# A nanobody against ribosomal protein bS6

The target was small ribosomal subunit protein bS6 from a Cloacimonadota bacterium, possibly just one domain of it.

Target sequence: MRNYEMMIIINTDLSEEDIDKTIDGVTNLIKENNGKISDIDRWGKRHLAYPINKKKEAYYYIIYFQIDSEKIIELEKKYKLMENILRYLILISK

Starting nanobody, numbered sequentially rather than by an antibody scheme: QVQLQESGGGLVQAGGSLRLSCAASGSDGRIIIMGWYRQAPGKQRELVAHSILLLGTYYADSVKGRFTISRDNAKNTVYLQMNSLKPEDTAVYYCNAQSSKAGQGPQQYWGQGTQVTVSS

Predicted complex (target, then binder):
Amino acid sequence: MRNYEMMIIINTDLSEEDIDKTIDGVTNLIKENNGKISDIDRWGKRHLAYPINKKKEAYYYIIYFQIDSEKIIELEKKYKLMENILRYLILISK
Amino acid sequence: QVQLQESGGGLVQAGGSLRLSCAASGSDGRIIIMGWYRQAPGKQRELVAHSILLLGTYYADSVKGRFTISRDNAKNTVYLQMNSLKPEDTAVYYCNAQSSKAGQGPQQYWGQGTQVTVSS
């Protein structure tokens, strides 16, 4: 079990309900792989580094969690299939 | 607590160049965004450029092609190379950092600002 931080960049076209469902999907995948959610930090809207689907802004979330490191690849494979996630970045927590 | 130290401002003729630097020091969390804002007299502070950790850079339309932001993540330092400067670029330039730490929410830090003056 190691500590991780994940930055998630979410499409601004989503309703609040659909954003909540997207975040629930992200965290449920962690829990299904025997991980544990420590905290979810809502940063709100920020500019993108470059336009994605002609959008210049996105919603930013940081999710703090614990999981066995061998499960990270499985999470990334699934997150790449979630269309409402524009980008993600998973880093080991200090 | 994160502390930002800016350098590189000054007076330059139109068409000239300046390079700004901003080093972040202190502890707690991970610095996700580092960048530059500017504020001219009588105007609101505006975002000039920022670098998002490992995800790339954003530039305001007014500076695209003339300014280049770069970031040394190992040193928590951001640079702004400003070329082809115009009198309209005259402003106080502020370094900005935004950090993440579990249990605290996003935190934002500002430098004291450095004056850039572009004479015609």
């Amino acid at each position: 079990m190691r500590n991780y931080e994940m930055m998630i960049i979410i499409n601004t076209d989503l309703s609040e309900e659909d954003i909540d469902k997207t975040i629930d999907g992200v965290t449920n995948l962690i829990k299904e792989n025997n991980g544990k959610i420590s905290d979810i930090d809502r940063w709100g809207k920020r500019h993108l580094a470059y336009p994605i689907n002609k959008k210049k802004e996105a919603y930013y979330y940081i999710i703090y969690f614990q999981i066995d490191s061998e499960k990270i690849i499985e999470l990334e494979k699934k997150y790449k299939l979630m269309e409402n996630i524009l980008r993600y970045l998973i880093l080991i927590s200090k | 607590q994160v502390q930002l130290q800016e350098s590189g401002g000054g007076l330059v003729q139109a068409g000239g160049s300046l390079r700004l630097s901003c080093a972040a020091s202190g502890s707690d969390g991970r610095i996700i965004i580092m960048g530059w804002y500017r504020q001219a007299p009588g105007k609101q502070r505006e975002l000039v450029a920022h670098s998002i950790l490992l995800l790339g850079t954003y530039y305001a339309d007014s500076v695209k092609g003339r300014f280049t932001i770069s970031r040394d993540n190992a040193k928590n330092t951001v640079y702004l190379q400003m070329n082809s400067l115009k009198p309209e670029d005259t402003a106080v330039y502020y370094c900005n950092a935004q950090s993440s730490k579990a249990g605290q929410g996003p935190q934002q830090y500002w430098g004291q600002g450095t004056q850039v003056t572009v004479s015609s």

All structures and binding outcomes here were computed predictions, and none was measured in the laboratory.

## The loops around the target's Trp43 and Tyr64

The first mutant, Lys101→Ile in the binder's CDR3, scored level with the parent sequence, the best design up to that point, and was not kept. Both residues hydrogen-bonded to the target's Tyr64 through their backbone, which probably made the side chain unimportant.

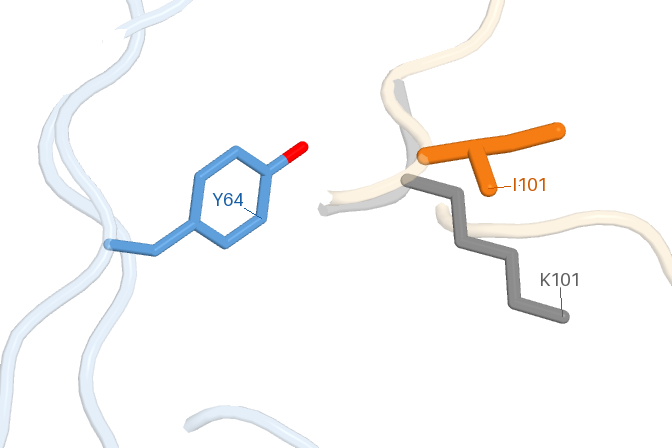
Lys101→Ile beside the target's Tyr64, with the old side chain in gray, the new one in orange and the target in blue. Each close-up shows one of several predicted models, with close polar atoms joined by dashes; the text counts only contacts that most of the models share.

Ser100→Phe, also in CDR3, scored far below the parent sequence and was discarded. Serine had rested against the target's Trp43 and hydrogen-bonded to Tyr64, whereas the mutant had no reliably predicted binding mode. A bulky ring without a hydroxyl probably suited this spot poorly.

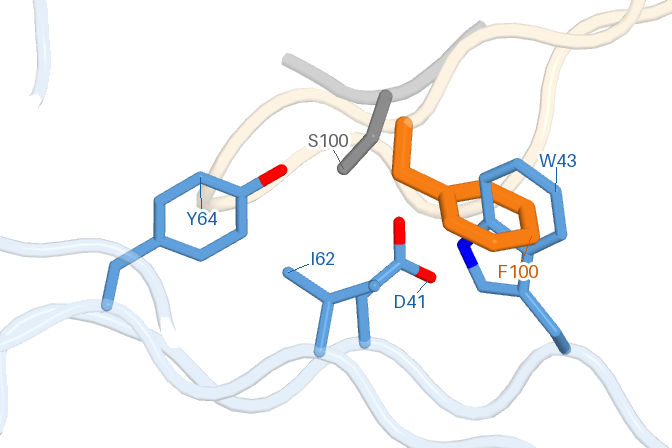
Ser100→Phe laid onto the parent's pose, near the target's Asp41, Trp43, Ile62 and Tyr64.

In CDR1, Ile32→Leu made no real difference, so isoleucine stayed. It had packed against the target's Met7 and Trp43, while leucine met Trp43 and Ile62. Exchanging one hydrophobic neighbor for another appeared to be an even trade.

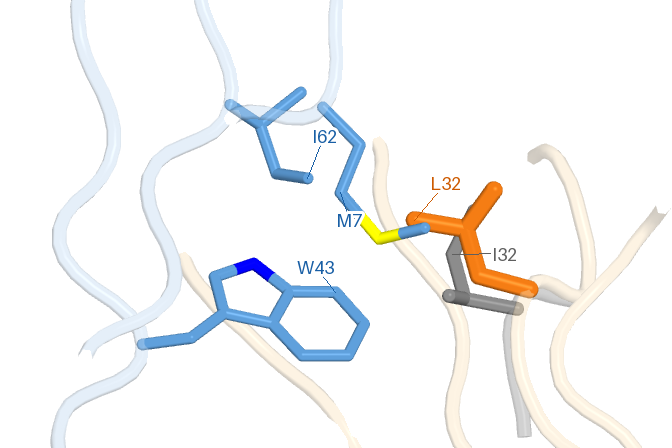
Ile32→Leu among the target's Met7, Trp43 and Ile62.

The CDR2 edit Ile52→Tyr scored about the same as the parent sequence and was set aside. Tyrosine lay against the target's Arg46 instead of Ala49 and Tyr60. The binder's Leu53 and Leu54 gained contact with Met7, and Leu54 with Tyr88, but its Leu47 left His47, Leu55 left Met7, and Gln98 lost a hydrogen bond to Arg46. Gains and losses may have canceled.

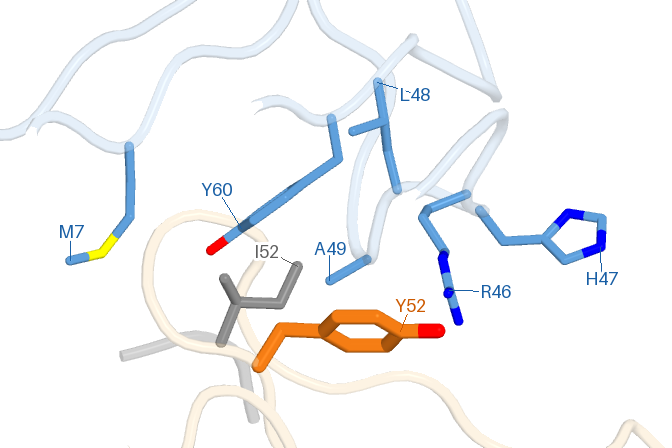
Ile52→Tyr in the binder, with the target's Arg46, Ala49 and Tyr60.

Ser99→Ile in CDR3 also tied with the parent sequence and was dropped. Either residue only grazed the target's Trp43, so the extra hydrophobic surface presumably had little to cover.

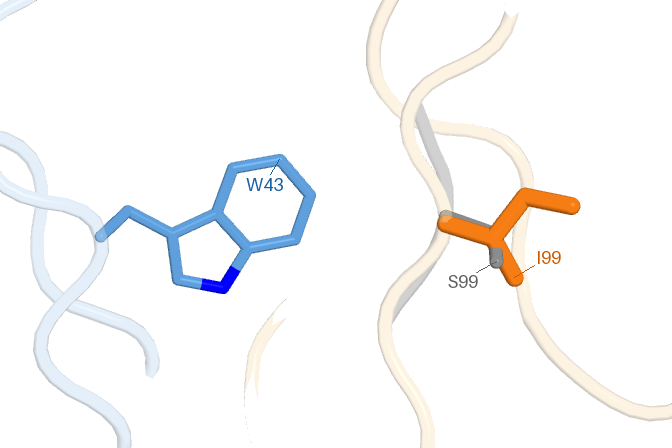
Ser99→Ile near the target's Trp43.

The next mutant combined Thr57→Phe in CDR2 with Pro106→Leu in CDR3. It scored above the parent sequence and replaced it. Threonine had brushed the target's Ala49 and Tyr50, and phenylalanine brushed only Ala49. Leucine packed against the target's Trp43, as proline had.

The larger change was a shift in the binder's pose. Its Leu53 gained a backbone hydrogen bond to the target's Tyr60, and Leu54 moved from Leu89 onto Met7 and Ile8. The binder's Leu47 and Ile52 lost contact with His47 and Tyr60, respectively. The new seating of CDR2 may have explained the gain, but neither edit could be credited alone.

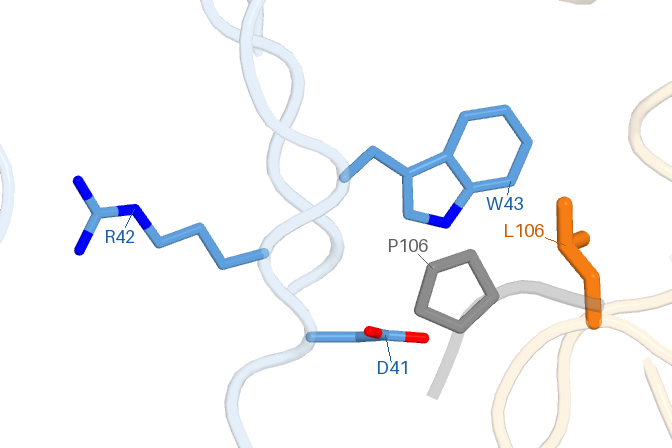
Pro106→Leu beside the target's Asp41, Arg42 and Trp43.

## CDR2 and the surface around the target's Tyr60

Leu53→Ser scored far below the new parent sequence and was rejected. Leucine had hydrogen-bonded to the target's Tyr60 through its backbone, and the mutant could not be placed with confidence. Serine has the same backbone groups, so that contact did not explain the result. The leucine side chain may have helped shape the loop.

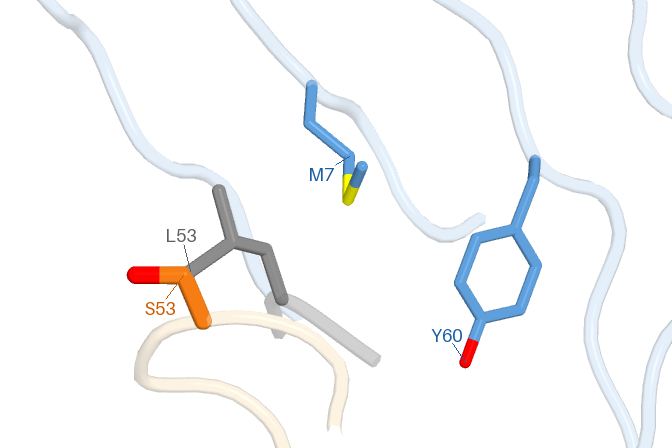
Leu53→Ser near the target's Met7 and Tyr60.

With Leu55→Phe, the mutant fell far below the parent sequence, and leucine was retained. It had nestled against the target's Ile9, Arg46 and Tyr60 while forming a backbone-to-backbone hydrogen bond with Ala49. No dependable pose emerged for phenylalanine, which suggested that shape mattered here as well as hydrophobicity.

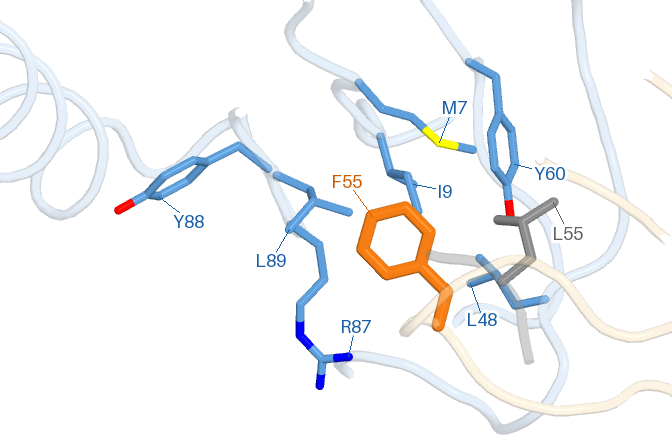
Leu55→Phe among the target's Ile9, Leu48, Tyr60 and Arg87.

Gly56→Leu scored far below the parent sequence and was not adopted. Glycine had scarcely contacted the target's Ala49, yet replacing it left the modelled complex uncertain. Glycine takes little room and allows backbone angles that other residues resist, and the loop may have needed either property.

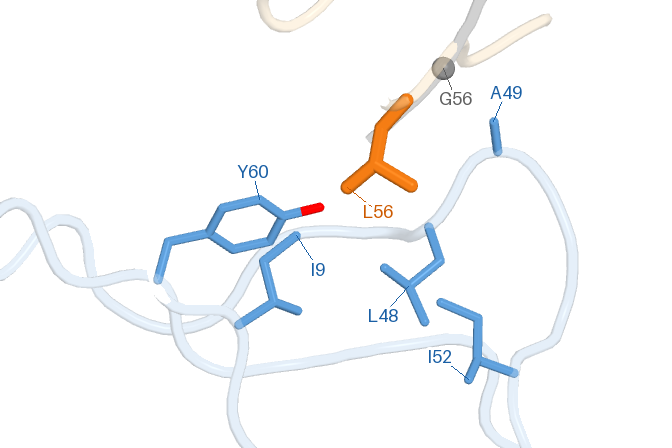
Gly56→Leu near the target's Leu48, Ala49 and Tyr60.

Together, Ile52→Leu and Leu54→Val scored far below the parent sequence, with no trustworthy pose, and neither was kept. The binder's Ile52 had only skimmed the target's Trp43, whereas Leu54 had packed against Met7, Ile8, Ile9, Arg87 and Tyr88. The shorter valine might not have filled that patch, although the two edits were not tested separately.

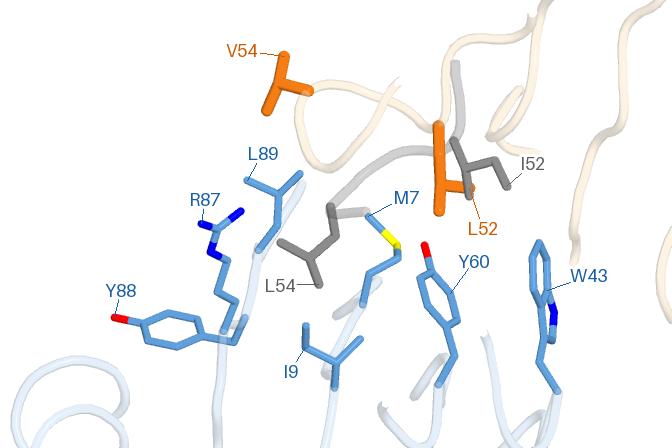
Leu54→Val and Ile52→Leu laid onto the parent's pose, with the target's Met7, Ile9, Trp43 and Tyr88.

Leu55→Pro landed far below the parent sequence and was discarded. Leucine's packing against the target's Ile9, Arg46 and Tyr60 and its bond to Ala49 gave way to an unresolved binding mode. Proline is shorter, constrains the backbone and lacks an amide hydrogen. Like phenylalanine, it probably could not reproduce leucine's fit.

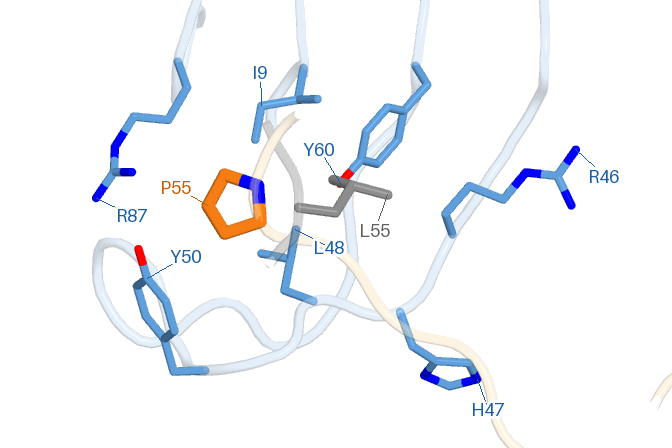
Leu55→Pro with the target's Ile9, Arg46 and Tyr60.

The mutant carrying Gly56→Gln scored far below the parent sequence, so glycine remained. Its light touch on the target's Ala49 was again replaced by an uncertain pose. Since polar and nonpolar replacements fared alike, limited space or backbone geometry seemed a likelier cause than polarity.

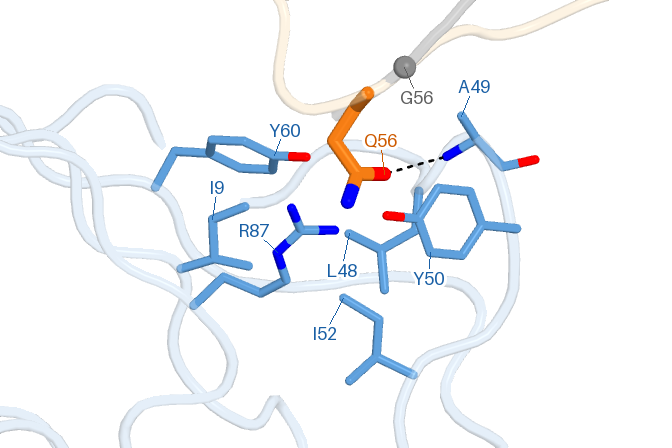
Gly56→Gln near the target's Leu48, Ala49, Tyr50 and Tyr60.

## The target's strands at Glu5 and Ser38

Arg30→His in CDR1 scored above the parent sequence and was carried forward. Arginine had formed a salt bridge with the target's Glu5. Histidine packed against Glu5 instead, preserving the contact with Leu91 and the hydrogen bond to the backbone of Ile92. Meanwhile, the binder's Ser100 switched its hydrogen bond from Tyr64 to Glu5, and Ile32 lost a contact with Ile62. The compact ring may have let serine share the carboxylate, making the salt bridge dispensable.

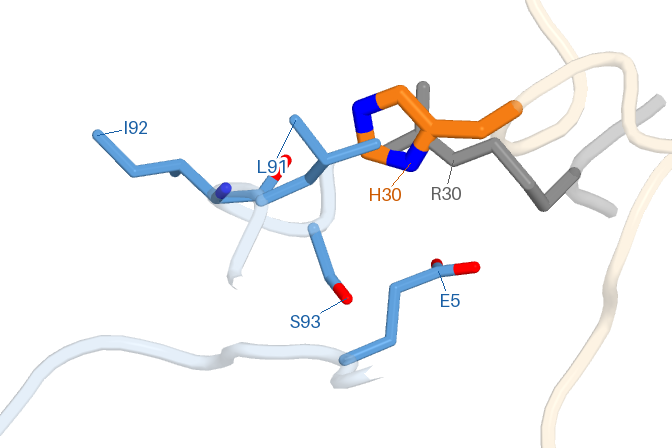
Arg30→His beside the target's Glu5, Leu91 and Ile92.

Ala102→Glu in CDR3 scored above that parent sequence and took its place. Alanine had touched only the target's Tyr64. Glutamate kept that contact, packed against Asp39 and hydrogen-bonded to Ser38. Its reach and its ability to accept a hydrogen bond probably outweighed any repulsion from the nearby aspartate.

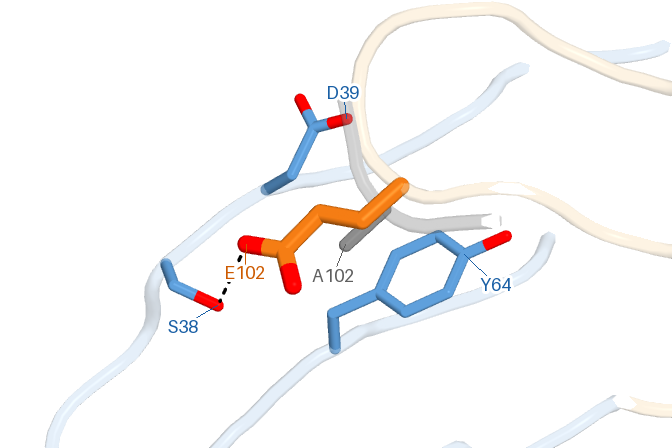
Ala102→Glu with the target's Ser38, Asp39 and Tyr64.

## CDR2 along the target's Ala49 loop

Phe57→Ile scored on a par with the parent sequence, which kept its phenylalanine. The ring had grazed the target's Ala49, and isoleucine grazed Ala49 and Tyr50, while the binder's Leu53 gained a contact with Leu89. Such peripheral contact suggested that position 57 did not need an aromatic ring.

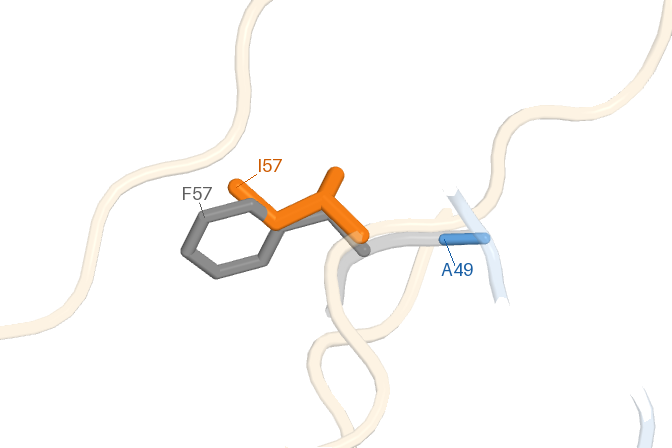
Phe57→Ile beside the target's Ala49.

The pair Leu55→Tyr and Tyr58→His scored far below the parent sequence and was rejected, having produced no convincing pose. Leu55 had sat against the target's Ile9, Arg46 and Tyr60. The binder's Tyr58 had packed against Leu48 and Ala49 and hydrogen-bonded to the backbone of His47 and Ala49. The earlier result with phenylalanine made a ring at position 55 suspect, but the histidine's share remained unknown.

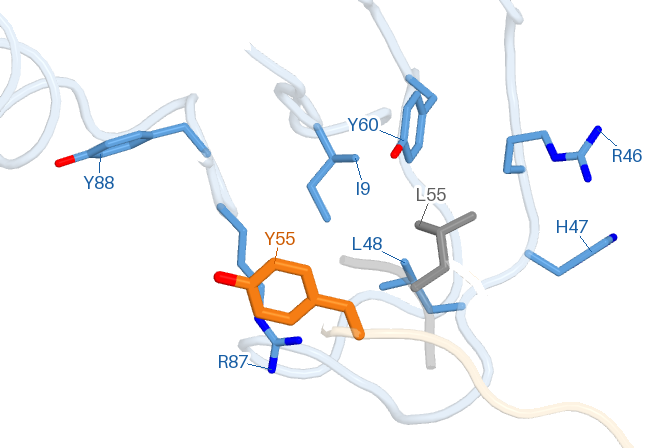
Leu55→Tyr laid onto the parent's pose, among the target's Ile9, Arg46, Leu48 and Tyr60.

## The whole interface

The best design carried Arg30→His, Thr57→Phe, Ala102→Glu and Pro106→Leu. It scored far above the starting nanobody, and its interface was predicted with confidence.

Final sequence: QVQLQESGGGLVQAGGSLRLSCAASGSDGHIIIMGWYRQAPGKQRELVAHSILLLGFYYADSVKGRFTISRDNAKNTVYLQMNSLKPEDTAVYYCNAQSSKEGQGLQQYWGQGTQVTVSS

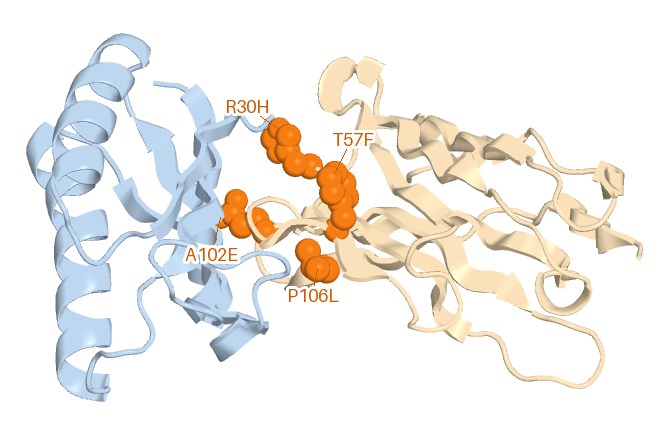
The final complex, with the target in pale blue, the binder in pale orange and the side chains that differ from the start as orange spheres.

The predictions favored a closely fitted CDR2. Leu54 covered the target's Met7, Ile9, Arg87 and Tyr88, Leu55 filled the space by Ile9, Arg46 and Tyr60, and Tyr58 offered both packing and hydrogen bonds to the Ala49 loop. Leu53 and Gly56 were best left alone, probably for the sake of loop shape. The target's Trp43 was met by aliphatic side chains at binder positions 32, 33 and 106.

Around this hydrophobic center, the predictions favored polar partners: His30 and the small Ser100 both hydrogen-bonded to the target's Glu5 in the final model, Glu102 reached Ser38, and the backbone of Gly103 bonded to Asp39. Binder positions 57, 99 and 101 tolerated isoleucine without benefit. The edits to avoid, by these predictions, were a bulky ring at 100, serine at 53, an aromatic residue or proline at 55, a sizable side chain at 56, and leucine at 52 combined with valine at 54.